Side-chain swaps in a minibinder against a Burkholderia acetyltransferase

A tryptophan on a β-strand was the landmark of this site on a GCN5-like N-acetyltransferase from Burkholderia. Glycine-bearing strands lay nearby, and charged side chains dotted the surrounding surface. All structures described here were generated by a model, and the effects on binding were computed from them rather than measured.

The target sequence: MSESVQRIQIRQPSLHDLHGLLACRNTGLSPDSPDLMSEDAATRLLEEQALKTDADPGWRMFTICRDGHDDMIGEVGGFVHAGDTPVIDIGWWLAAPFRGNGYATEAARRLLVWCFDVRHASEVTAHCLAKNTASRKIAERLGMRESGRKPVGTDGAQEVAFVLSRDAWGRRNG

The starting binder, 66 residues long: MAENIKNKSPEELREIARELRSKAKEKGGYSKLSPDDKAVIRQLDEIGGIFISSVLEEIYNSDKRQ

The two are predicted to dock like this:
Amino acid sequence: MSESVQRIQIRQPSLHDLHGLLACRNTGLSPDSPDLMSEDAATRLLEEQALKTDADPGWRMFTICRDGHDDMIGEVGGFVHAGDTPVIDIGWWLAAPFRGNGYATEAARRLLVWCFDVRHASEVTAHCLAKNTASRKIAERLGMRESGRKPVGTDGAQEVAFVLSRDAWGRRNG
Amino acid sequence: MAENIKNKSPEELREIARELRSKAKEKGGYSKLSPDDKAVIRQLDEIGGIFISSVLEEIYNSDKRQ
């Protein structure tokens, strides 16, 4: 088999991810920018997320790695609303060199397994700007449907909302 | 003084990011934002940047490039 299908795993972050997180979050910023994520801020985020459990509501982050590699190439995660069958609002992000290979879709599918099978979500949502064609295509590949649009600002931009129900997830993946 | 946004919901964070995007466009780019606005952008990035990252990326890149 050729290969390599570049297989993806998602995992709970730890301090081992410090340099990868800094590289990912500071991509595209000048090395002199005062807006670079600091090492202290990255450490605090990683320490907080390393202590999260599958019982906690709120923000949850997972790192994306290719199989057989320790390097972080991006993030997936979501906001878990409180309740026994929560609504979870998800997102994904890849550092630019790793885009265009299907990695975000693969990582987001693994996140959806966590949402529906571990957290027992009733519904998953995602949001992006309408002009973000890549994110819209990822949402569509995940089986999400557009549930609405909302104008943002005064320049004609729109935000698109996507939704995937537990029932729809069960039909596609059952 | 930047507002503490750590406890806000995803909808609130998206609304804040959208307002900052609009403000950056009105002022002529990210570099024209106030220090308080830039501090809020940093907090967004630290708390939930992954979920609003395309908006943040647009804000960071909103200065004119040569």
């Amino acid at each position: 088999m050729s290969e390599s299908v570049q297989r993806i795993q998602i995992r709970q972050p730890s301090l081992h991810d410090l340099h990868g997180l800094l590289a990912c979050r500071n991509t595209g910023l000048s090395p002199d920018s005062p807006d670079l994520m600091s090492e202290d801020a990255a450490t605090r985020l990683l320490e907080e997320q390393a202590l999260k459990t599958d019982a906690d509501p709120g923000w949850r982050m997972f790192t994306i790695c290719r199989d057989g590699h320790d390097d972080m190439i991006g993030e997936v995660g979501g906001f878990v609303h409180a309740g026994d069958t929560p609504v979870i609002d998800i997102g994904w992000w890849l550092a630019a060199p790793f885009r265009g290979n299907g990695y975000a879709t693969e990582a987001a599918r693994r996140l959806l397994v966590w949402c529906f099978d571990v957290r027992h979500a009733s519904e998953v949502t995602a949001h992006c700007l309408a002009k973000n064609t890549a994110s819209r295509k990822i949402a569509e590949r995940l089986g999400m449907r557009e549930s609405g649009r909302k104008p943002v600002g005064t320049d004609g931009a729109q935000e698109v909302a996507f939704v995937l129900s537990r029932d729809a997830w069960g039909r596609r993946n059952g | 003084m930047a507002e503490n946004i750590k406890n806000k919901s995803p909808e609130e964070l998206r609304e804040i990011a959208r307002e900052l995007r609009s403000k950056a466009k009105e002022k002529g780019g990210y570099s024209k934002l106030s220090p308080d606005d830039k501090a809020v952008i940093r907090q967004l990035d630290e708390i939930g940047g992954i979920f609003i990252s395309s908006v943040l990326e647009e804000i960071y890149n909103s200065d004119k490039r040569q």

The binder's first helix ran from target Trp59 past Asp89 to the loop carrying Asp155. Its second helix met target Arg25, Asp35 and Ala41, the following loop lay on the target's strands, and its third helix reached target Trp93, Arg99 and Lys131. Every swap was made in the binder, and each variant was compared with the baseline, the best design up to that point.

The first variant put tyrosine in place of Pro10, serine in place of Phe51 and glutamine in place of Glu57. On the target, the proline had touched Trp59, Phe79 and Asp89, the phenylalanine had rested on Trp59, Gly78 and Ile90, and the glutamate had paired with Arg99. Computed binding went down, and the binder could not be placed reliably. Losing the phenylalanine ring was a plausible cause, though either other swap could have contributed.

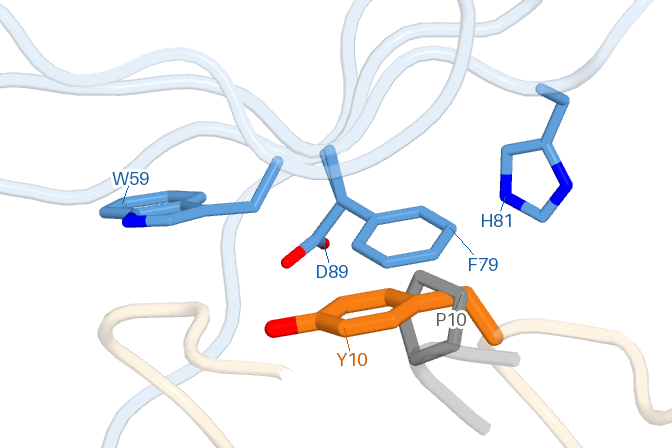
Tyrosine (orange) in place of binder Pro10 (gray), with target Trp59, Phe79, His81 and Asp89 in blue. In every panel, a dashed line is a polar contact in that particular model; some don't hold up in repeat predictions, and the text doesn't count them.

Histidine in place of Glu11 removed a negative charge that had sat close to another, target Asp89. Computed binding fell. No dependable pose emerged, and the starting contacts did not explain the loss, since separating like charges would ordinarily help.

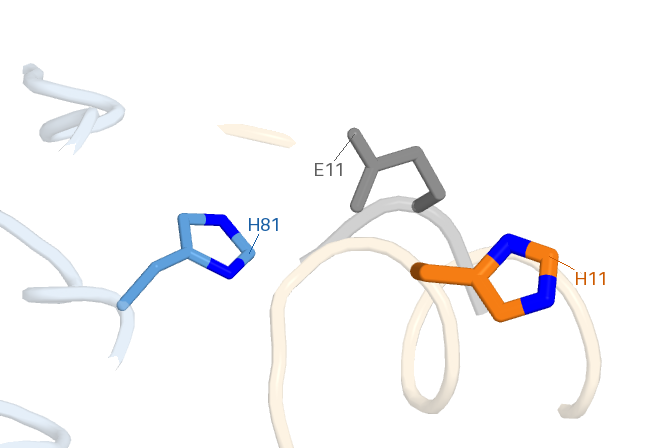
Histidine in place of binder Glu11, with target His81.

Lysine in place of Arg14 altered a residue that had formed a salt bridge with target Asp89 while lying against target His127 and hydrogen bonding to it. This sent computed binding down and left the binder's position uncertain. Positive charge alone was apparently insufficient: arginine's flat guanidinium group can stack and donate hydrogen bonds in a geometry that lysine cannot match.

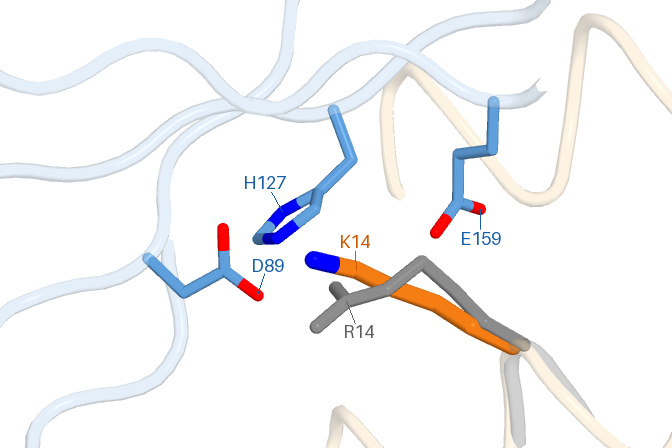
Lysine in place of binder Arg14, laid onto the earlier pose, with target Asp89, His127 and Glu159.

Another variant combined threonine in place of Glu11, histidine in place of Arg21 and leucine in place of Ile50. The glutamate had neighboured target Asp89, the arginine had paired with target Asp155 near Lys131, and the isoleucine had covered target Glu75, Val76 and Gly91. Computed binding dropped, with no trustworthy arrangement of the chains. Removing the acid at position 11 may again have mattered, but its effect was not isolated.

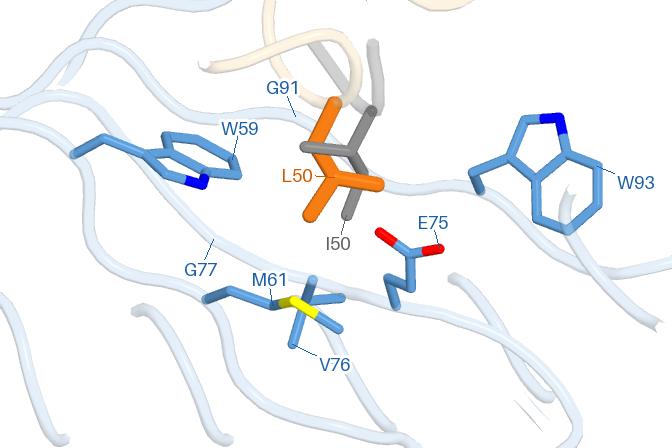
Leucine in place of binder Ile50, with target residues including Glu75, Val76, Gly91 and Trp93.

Valine in place of Arg21, tyrosine in place of Glu57 and tyrosine in place of Glu58 replaced the salt-bridge partners of target Asp155, Arg99 and Lys131, respectively. Computed binding held about level. The valine settled against target Val152, while binder Tyr57 grazed target Leu29 and Asp35, and binder Tyr58 brushed target Lys131 and Asp155. These salt bridges seemed replaceable, perhaps because water competed for the charges or the new packing compensated.

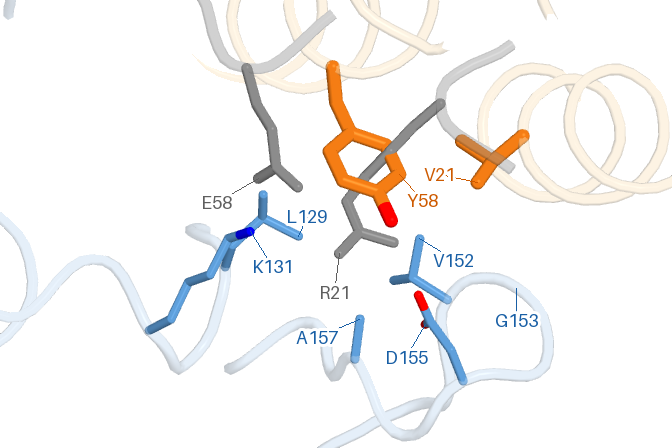
Valine in place of binder Arg21 and tyrosine in place of Glu58, with target Lys131, Val152 and Asp155.

Asparagine in place of Arg14 offered a short, neutral amide where the arginine had engaged target Asp89 and His127. Computed binding went down, and the model found no convincing placement. Taken with the lysine variant, this suggested that the position needed arginine's combination of reach, charge and shape.

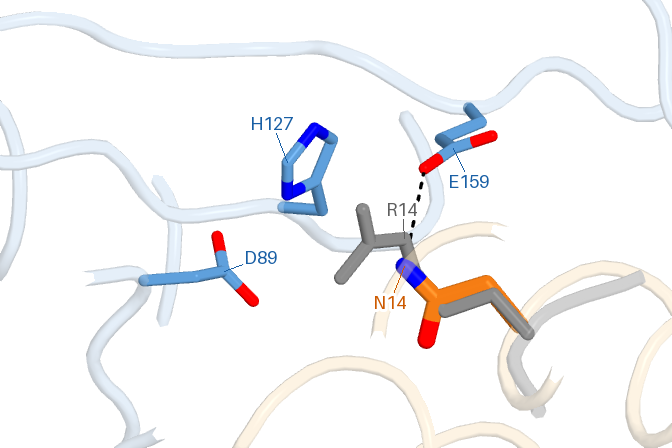
Asparagine in place of binder Arg14, with target Asp89, His127 and Glu159.

Next came glutamate in place of Ala39, serine in place of Phe51 and serine in place of Glu57. The alanine had made no consistent contact, whereas the phenylalanine had lain on target Trp59, Gly78 and Ile90, and the glutamate had bridged to target Arg99. Computed binding declined, and the new contacts were too uncertain to read. Because binder Glu57 had already been replaced in a neutral variant, suspicion fell more on the missing ring, although the added acid could not be excluded.

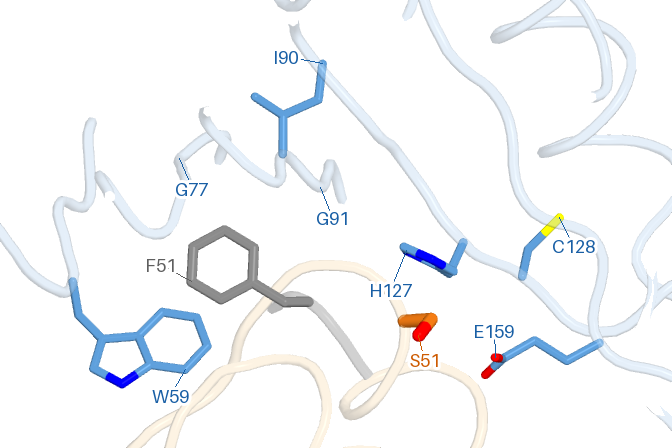
Serine in place of binder Phe51, overlaid on the earlier pose, with target Trp59, Gly77, Ile90 and Gly91.

Aspartate in place of Glu11 shortened the acid near target Asp89. Computed binding was essentially unchanged. The aspartate remained close to the same like charge, so the position appeared to accept either acid more readily than histidine, for reasons these contacts did not reveal.

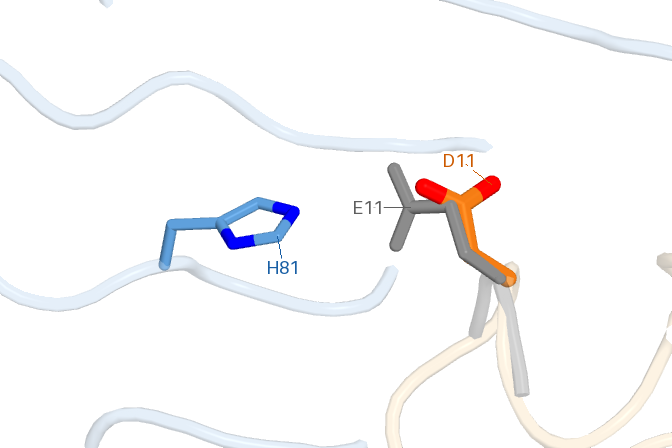
Aspartate in place of binder Glu11, with target His81.

Histidine in place of Lys6 and isoleucine in place of Lys8 accompanied tyrosine in place of Arg42. The first lysine had lacked a regular partner, the second had skimmed target Trp59 and Phe79, and the arginine had paired with target Asp35. Computed binding stayed about the same. The histidine lightly touched target Trp59, to which the isoleucine's backbone hydrogen bonded. The tyrosine lay over target Pro34 and Asp35 and hydrogen bonded to that proline's backbone, possibly making up for the lost salt bridge.

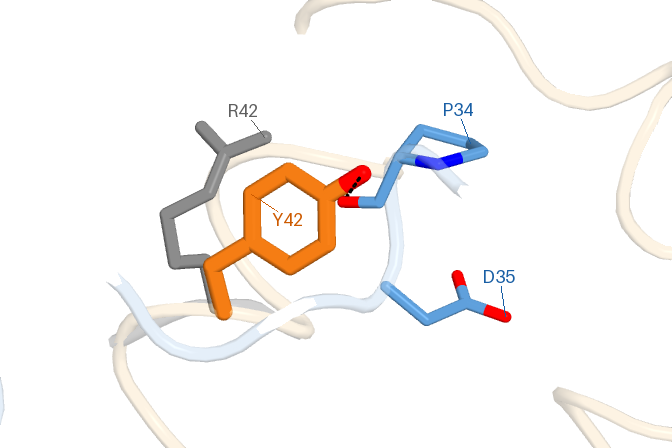
Tyrosine in place of binder Arg42, with target Pro34 and Asp35.

Three arginines changed together, with methionine in place of Arg14, lysine in place of Arg18 and glutamate in place of Arg42. On the target, the first had engaged Asp89 and His127, the second Val152 and Glu159, and the third Asp35. The result was lower computed binding and an unresolved pose. Losing binder Arg14 may have sufficed, given the single swaps there, and an acid facing target Asp35 could have added repulsion.

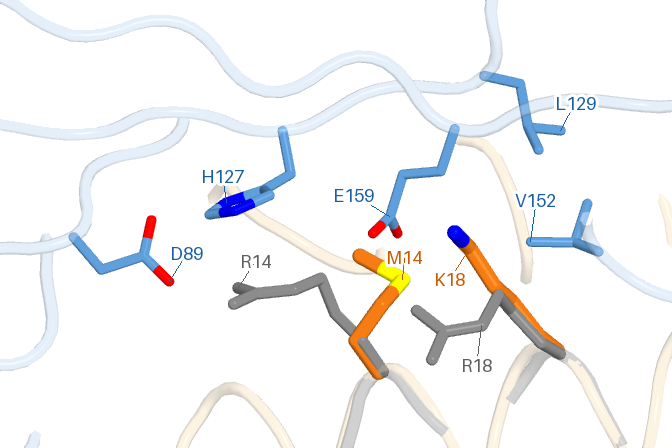
Lysine in place of binder Arg18 and methionine in place of Arg14, laid onto the earlier pose, with target Asp89, His127, Val152 and Glu159.

The following variant carried valine in place of Pro10, arginine in place of Tyr30 and threonine in place of Asp45. The proline had touched target Trp59, Phe79 and Asp89, the tyrosine had hydrogen bonded to target Asp35, and the aspartate had held target Arg25 through both charge and backbone. Computed binding hardly moved. The valine met target Phe79, His81 and Asp89, the arginine paired with target Asp35, and the threonine leaned on target Arg25 while keeping the backbone bond. Each swap seemed to trade one workable contact for another.

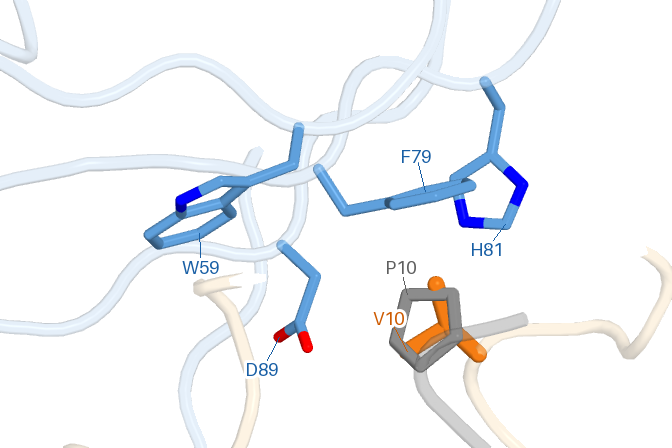
Valine in place of binder Pro10, with target Trp59, Phe79, His81 and Asp89.

Tyrosine in place of Pro10 was then joined by leucine in place of Phe51 and tyrosine in place of Glu58. The proline and phenylalanine had both contacted target Trp59 and nearby strands, and the glutamate had paired with target Lys131. Computed binding went down, with no well-defined complex. Binder Tyr58 had been tolerated earlier, which pointed toward excess bulk at position 10, the loss of a flat ring at 51, or both.

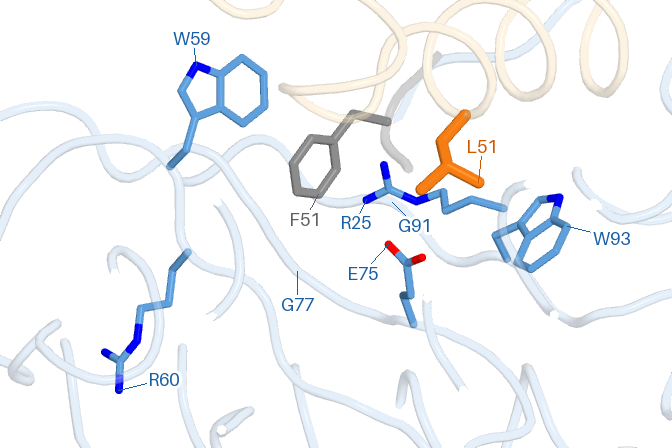
Leucine in place of binder Phe51, superimposed on the earlier pose, with target residues including Trp59, Gly77 and Gly91.

Glutamate in place of Asp45 lengthened the acid that had formed a salt bridge with target Arg25. There was no appreciable change in computed binding. The bridge disappeared while the hydrogen bond from the binder's backbone survived, implying that the charge pair contributed little.

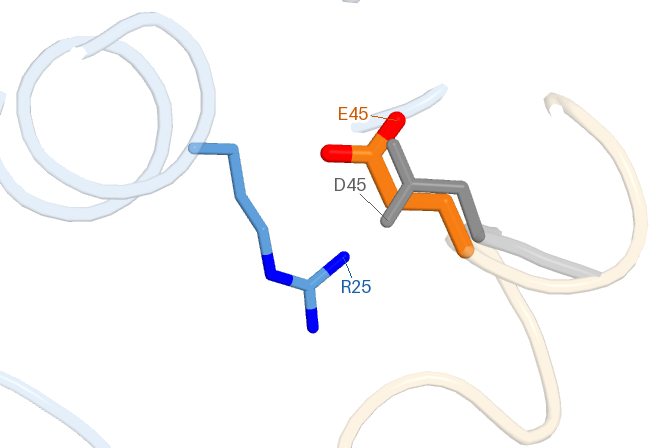
Glutamate in place of binder Asp45, with target Arg25.

Histidine in place of Lys38 changed a second-helix residue that had only just reached target Asp35. Computed binding went up sharply, and this variant replaced the starting design as the baseline. The histidine nestled against target Pro34 and Asp35 and hydrogen bonded to the aspartate. Binder Ile41 and Arg42 also gained packing against that aspartate, and binder Tyr30 gained a hydrogen bond to target Ser33. A compact, polar ring probably fitted this loop better than a flexible lysine and helped its neighbours close in.

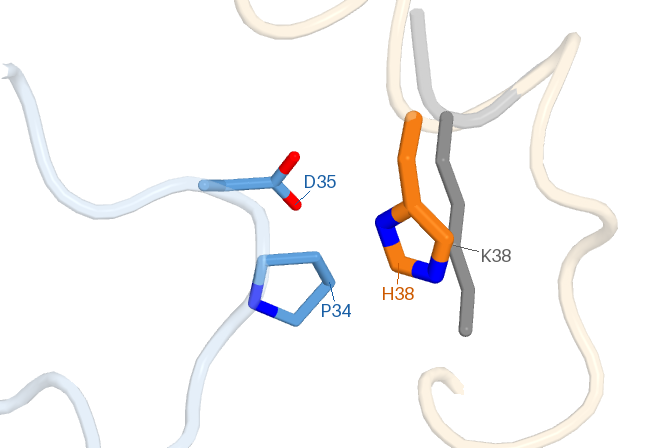
Histidine in place of binder Lys38, with target Pro34 and Asp35.

On that baseline, tyrosine was put in place of Arg18, which had touched target Val152 and paired with Glu159 while sitting near the positive Lys150. Computed binding rose, and the swap was carried forward. The ring lay against target Leu129, Val152 and Glu159, with a hydrogen bond to the glutamate. Binder Glu15 now paired with target Lys150 and binder Ser22 bonded to the backbone of target Thr154, although binder Phe51 lost touch with target Gly91. Tyrosine likely suited this partly hydrophobic patch by covering it and satisfying the acid without repelling the lysine.

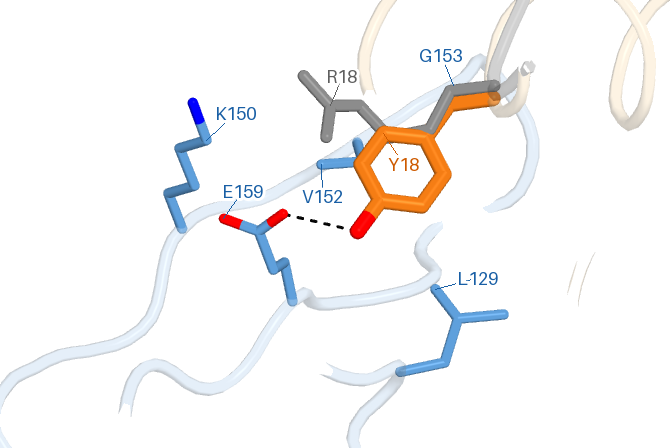
Tyrosine in place of binder Arg18, with target Leu129, Lys150, Val152 and Glu159.

Methionine in place of Leu13, methionine in place of Tyr18 and aspartate in place of Arg42 came next. On the target, the leucine had touched Trp59, the tyrosine Leu129, Val152 and Glu159, and the arginine Pro34 and Asp35. Computed binding fell steeply. The binder shifted, its positions 13 and 42 made no lasting contact, and its Met18 reached only target Val152 and Gly153. Loss of the tyrosine's hydrogen bond and repulsion from target Asp35 were both plausible contributors, but their shares could not be separated.

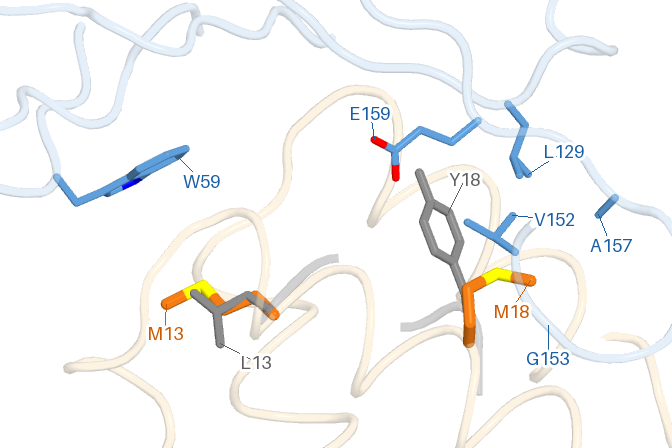
Methionine in place of both binder Tyr18 and Leu13, with target Trp59, Leu129, Val152 and Glu159.

Methionine in place of Asp45 made the salt-bridge partner of target Arg25 nonpolar. Computed binding remained about where it had been. The backbone hydrogen bond persisted and the methionine spread over target Arg25, Leu29 and Met37, while binder Glu57 lost a hydrogen bond to target Trp93. As with threonine and glutamate, the backbone seemed to matter more here than the side chain.

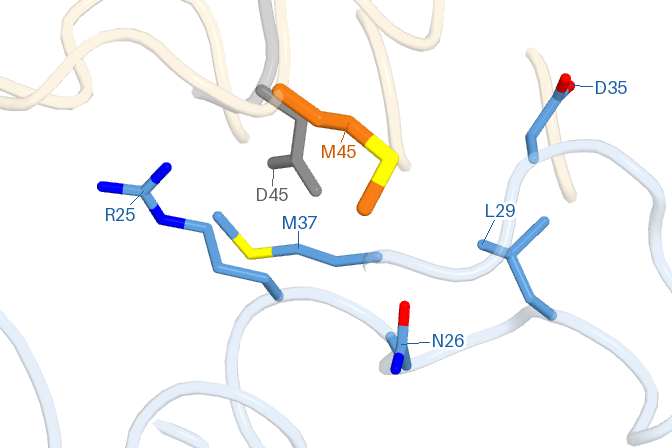
Methionine in place of binder Asp45, with target residues including Arg25, Leu29 and Met37.

One variant brought together phenylalanine in place of Glu46, methionine in place of Gly48 and alanine in place of Ile50. The glutamate had touched target Ala41 and paired with Arg44. In this baseline the other two had made only glancing contacts, the glycine around target Leu45 and Trp59, and the isoleucine with target Glu75, Gly91 and Trp92. Computed binding went up, and all three swaps entered the baseline.

The phenylalanine lay along the target helix bearing Ala41, Arg44, Leu45 and Glu48, and the methionine reached target Trp59. The alanine fitted against target Glu75 and Trp92, its backbone hydrogen bonding to the glutamate, while binder Phe51 gained contact with target Gly77 and Gly91. Added nonpolar surface and a more closely seated loop may both have helped, though no swap could be credited alone.

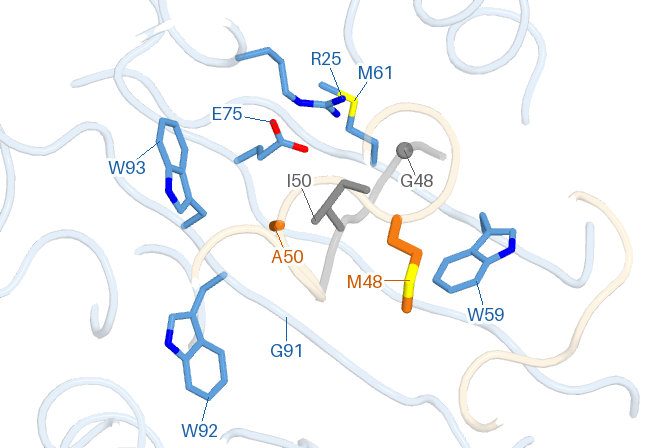
Alanine in place of binder Ile50 and methionine in place of Gly48, with target Trp59, Glu75, Gly91 and Trp92.

Lysine in place of Leu13, lysine in place of Glu15 and methionine in place of Arg21 all altered the first helix. The leucine had rested on target Trp59, the glutamate had paired with target Lys150, and the arginine had met target Leu129 and Asp155. Computed binding went down. None of the new side chains kept a stable contact. Since position 21 had earlier accepted valine, the lysines were the likelier cause, one giving up hydrophobic packing and the other reversing a complementary charge.

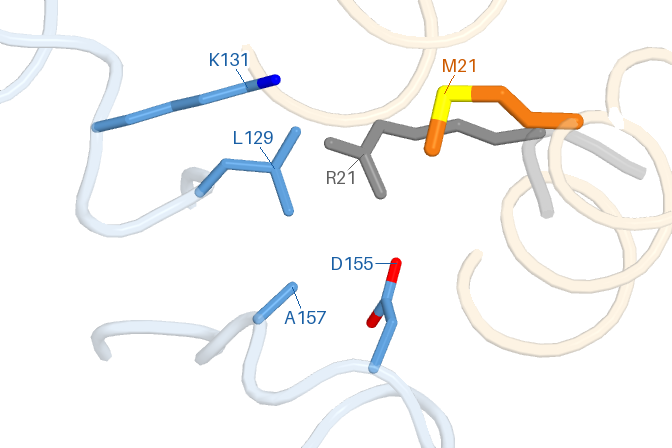
Methionine in place of binder Arg21, with target Leu129, Lys131, Asp155 and Ala157.

The best design overall carried His38, Tyr18, Phe46, Met48 and Ala50. Its computed binding was far above that of the start, and its interface was predicted with confidence.

Its sequence: MAENIKNKSPEELREIAYELRSKAKEKGGYSKLSPDDHAVIRQLDFIMGAFISSVLEEIYNSDKRQ

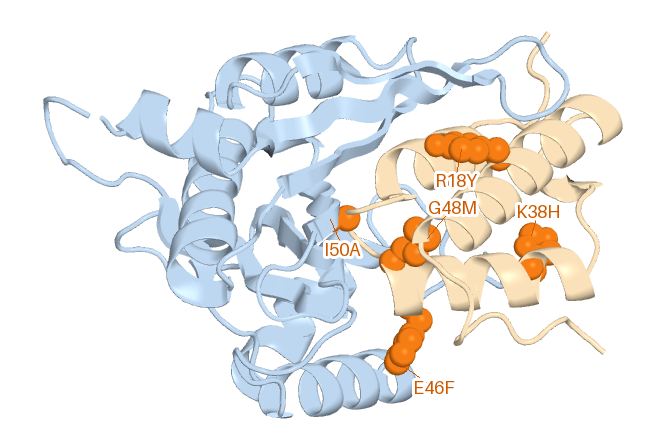
The whole final complex, with the target pale blue, the binder pale orange and the side chains that differ from the start as orange spheres.

The predictions favored binder side chains that combined a flat surface with hydrogen bonding: arginine at 14 for target Asp89, His127 and Glu159, histidine at 38 for target Pro34 and Asp35, and tyrosine at 18 for target Leu129, Val152 and Glu159. Single swaps supported each of these. Evidence from combined swaps favored a nonpolar cluster around target Trp59, made of binder Leu13, Met48, Phe51 and a compact residue at 10. It also favored an aromatic ring at binder position 46 against the target helix and a small side chain at 50.

Binder position 45 accepted varied side chains with its backbone bond to target Arg25 intact, and the salt bridges from binder positions 21, 57 and 58 appeared negotiable. The predictions favored keeping acids at binder positions 11 and, less certainly, 15, both of which paired with target Lys150 in the best design. They weighed most clearly against replacing binder Arg14, and more tentatively against removing the ring at 51, putting tyrosine at 10, introducing lysine at 13 or 15, or setting an acid at 42 opposite target Asp35.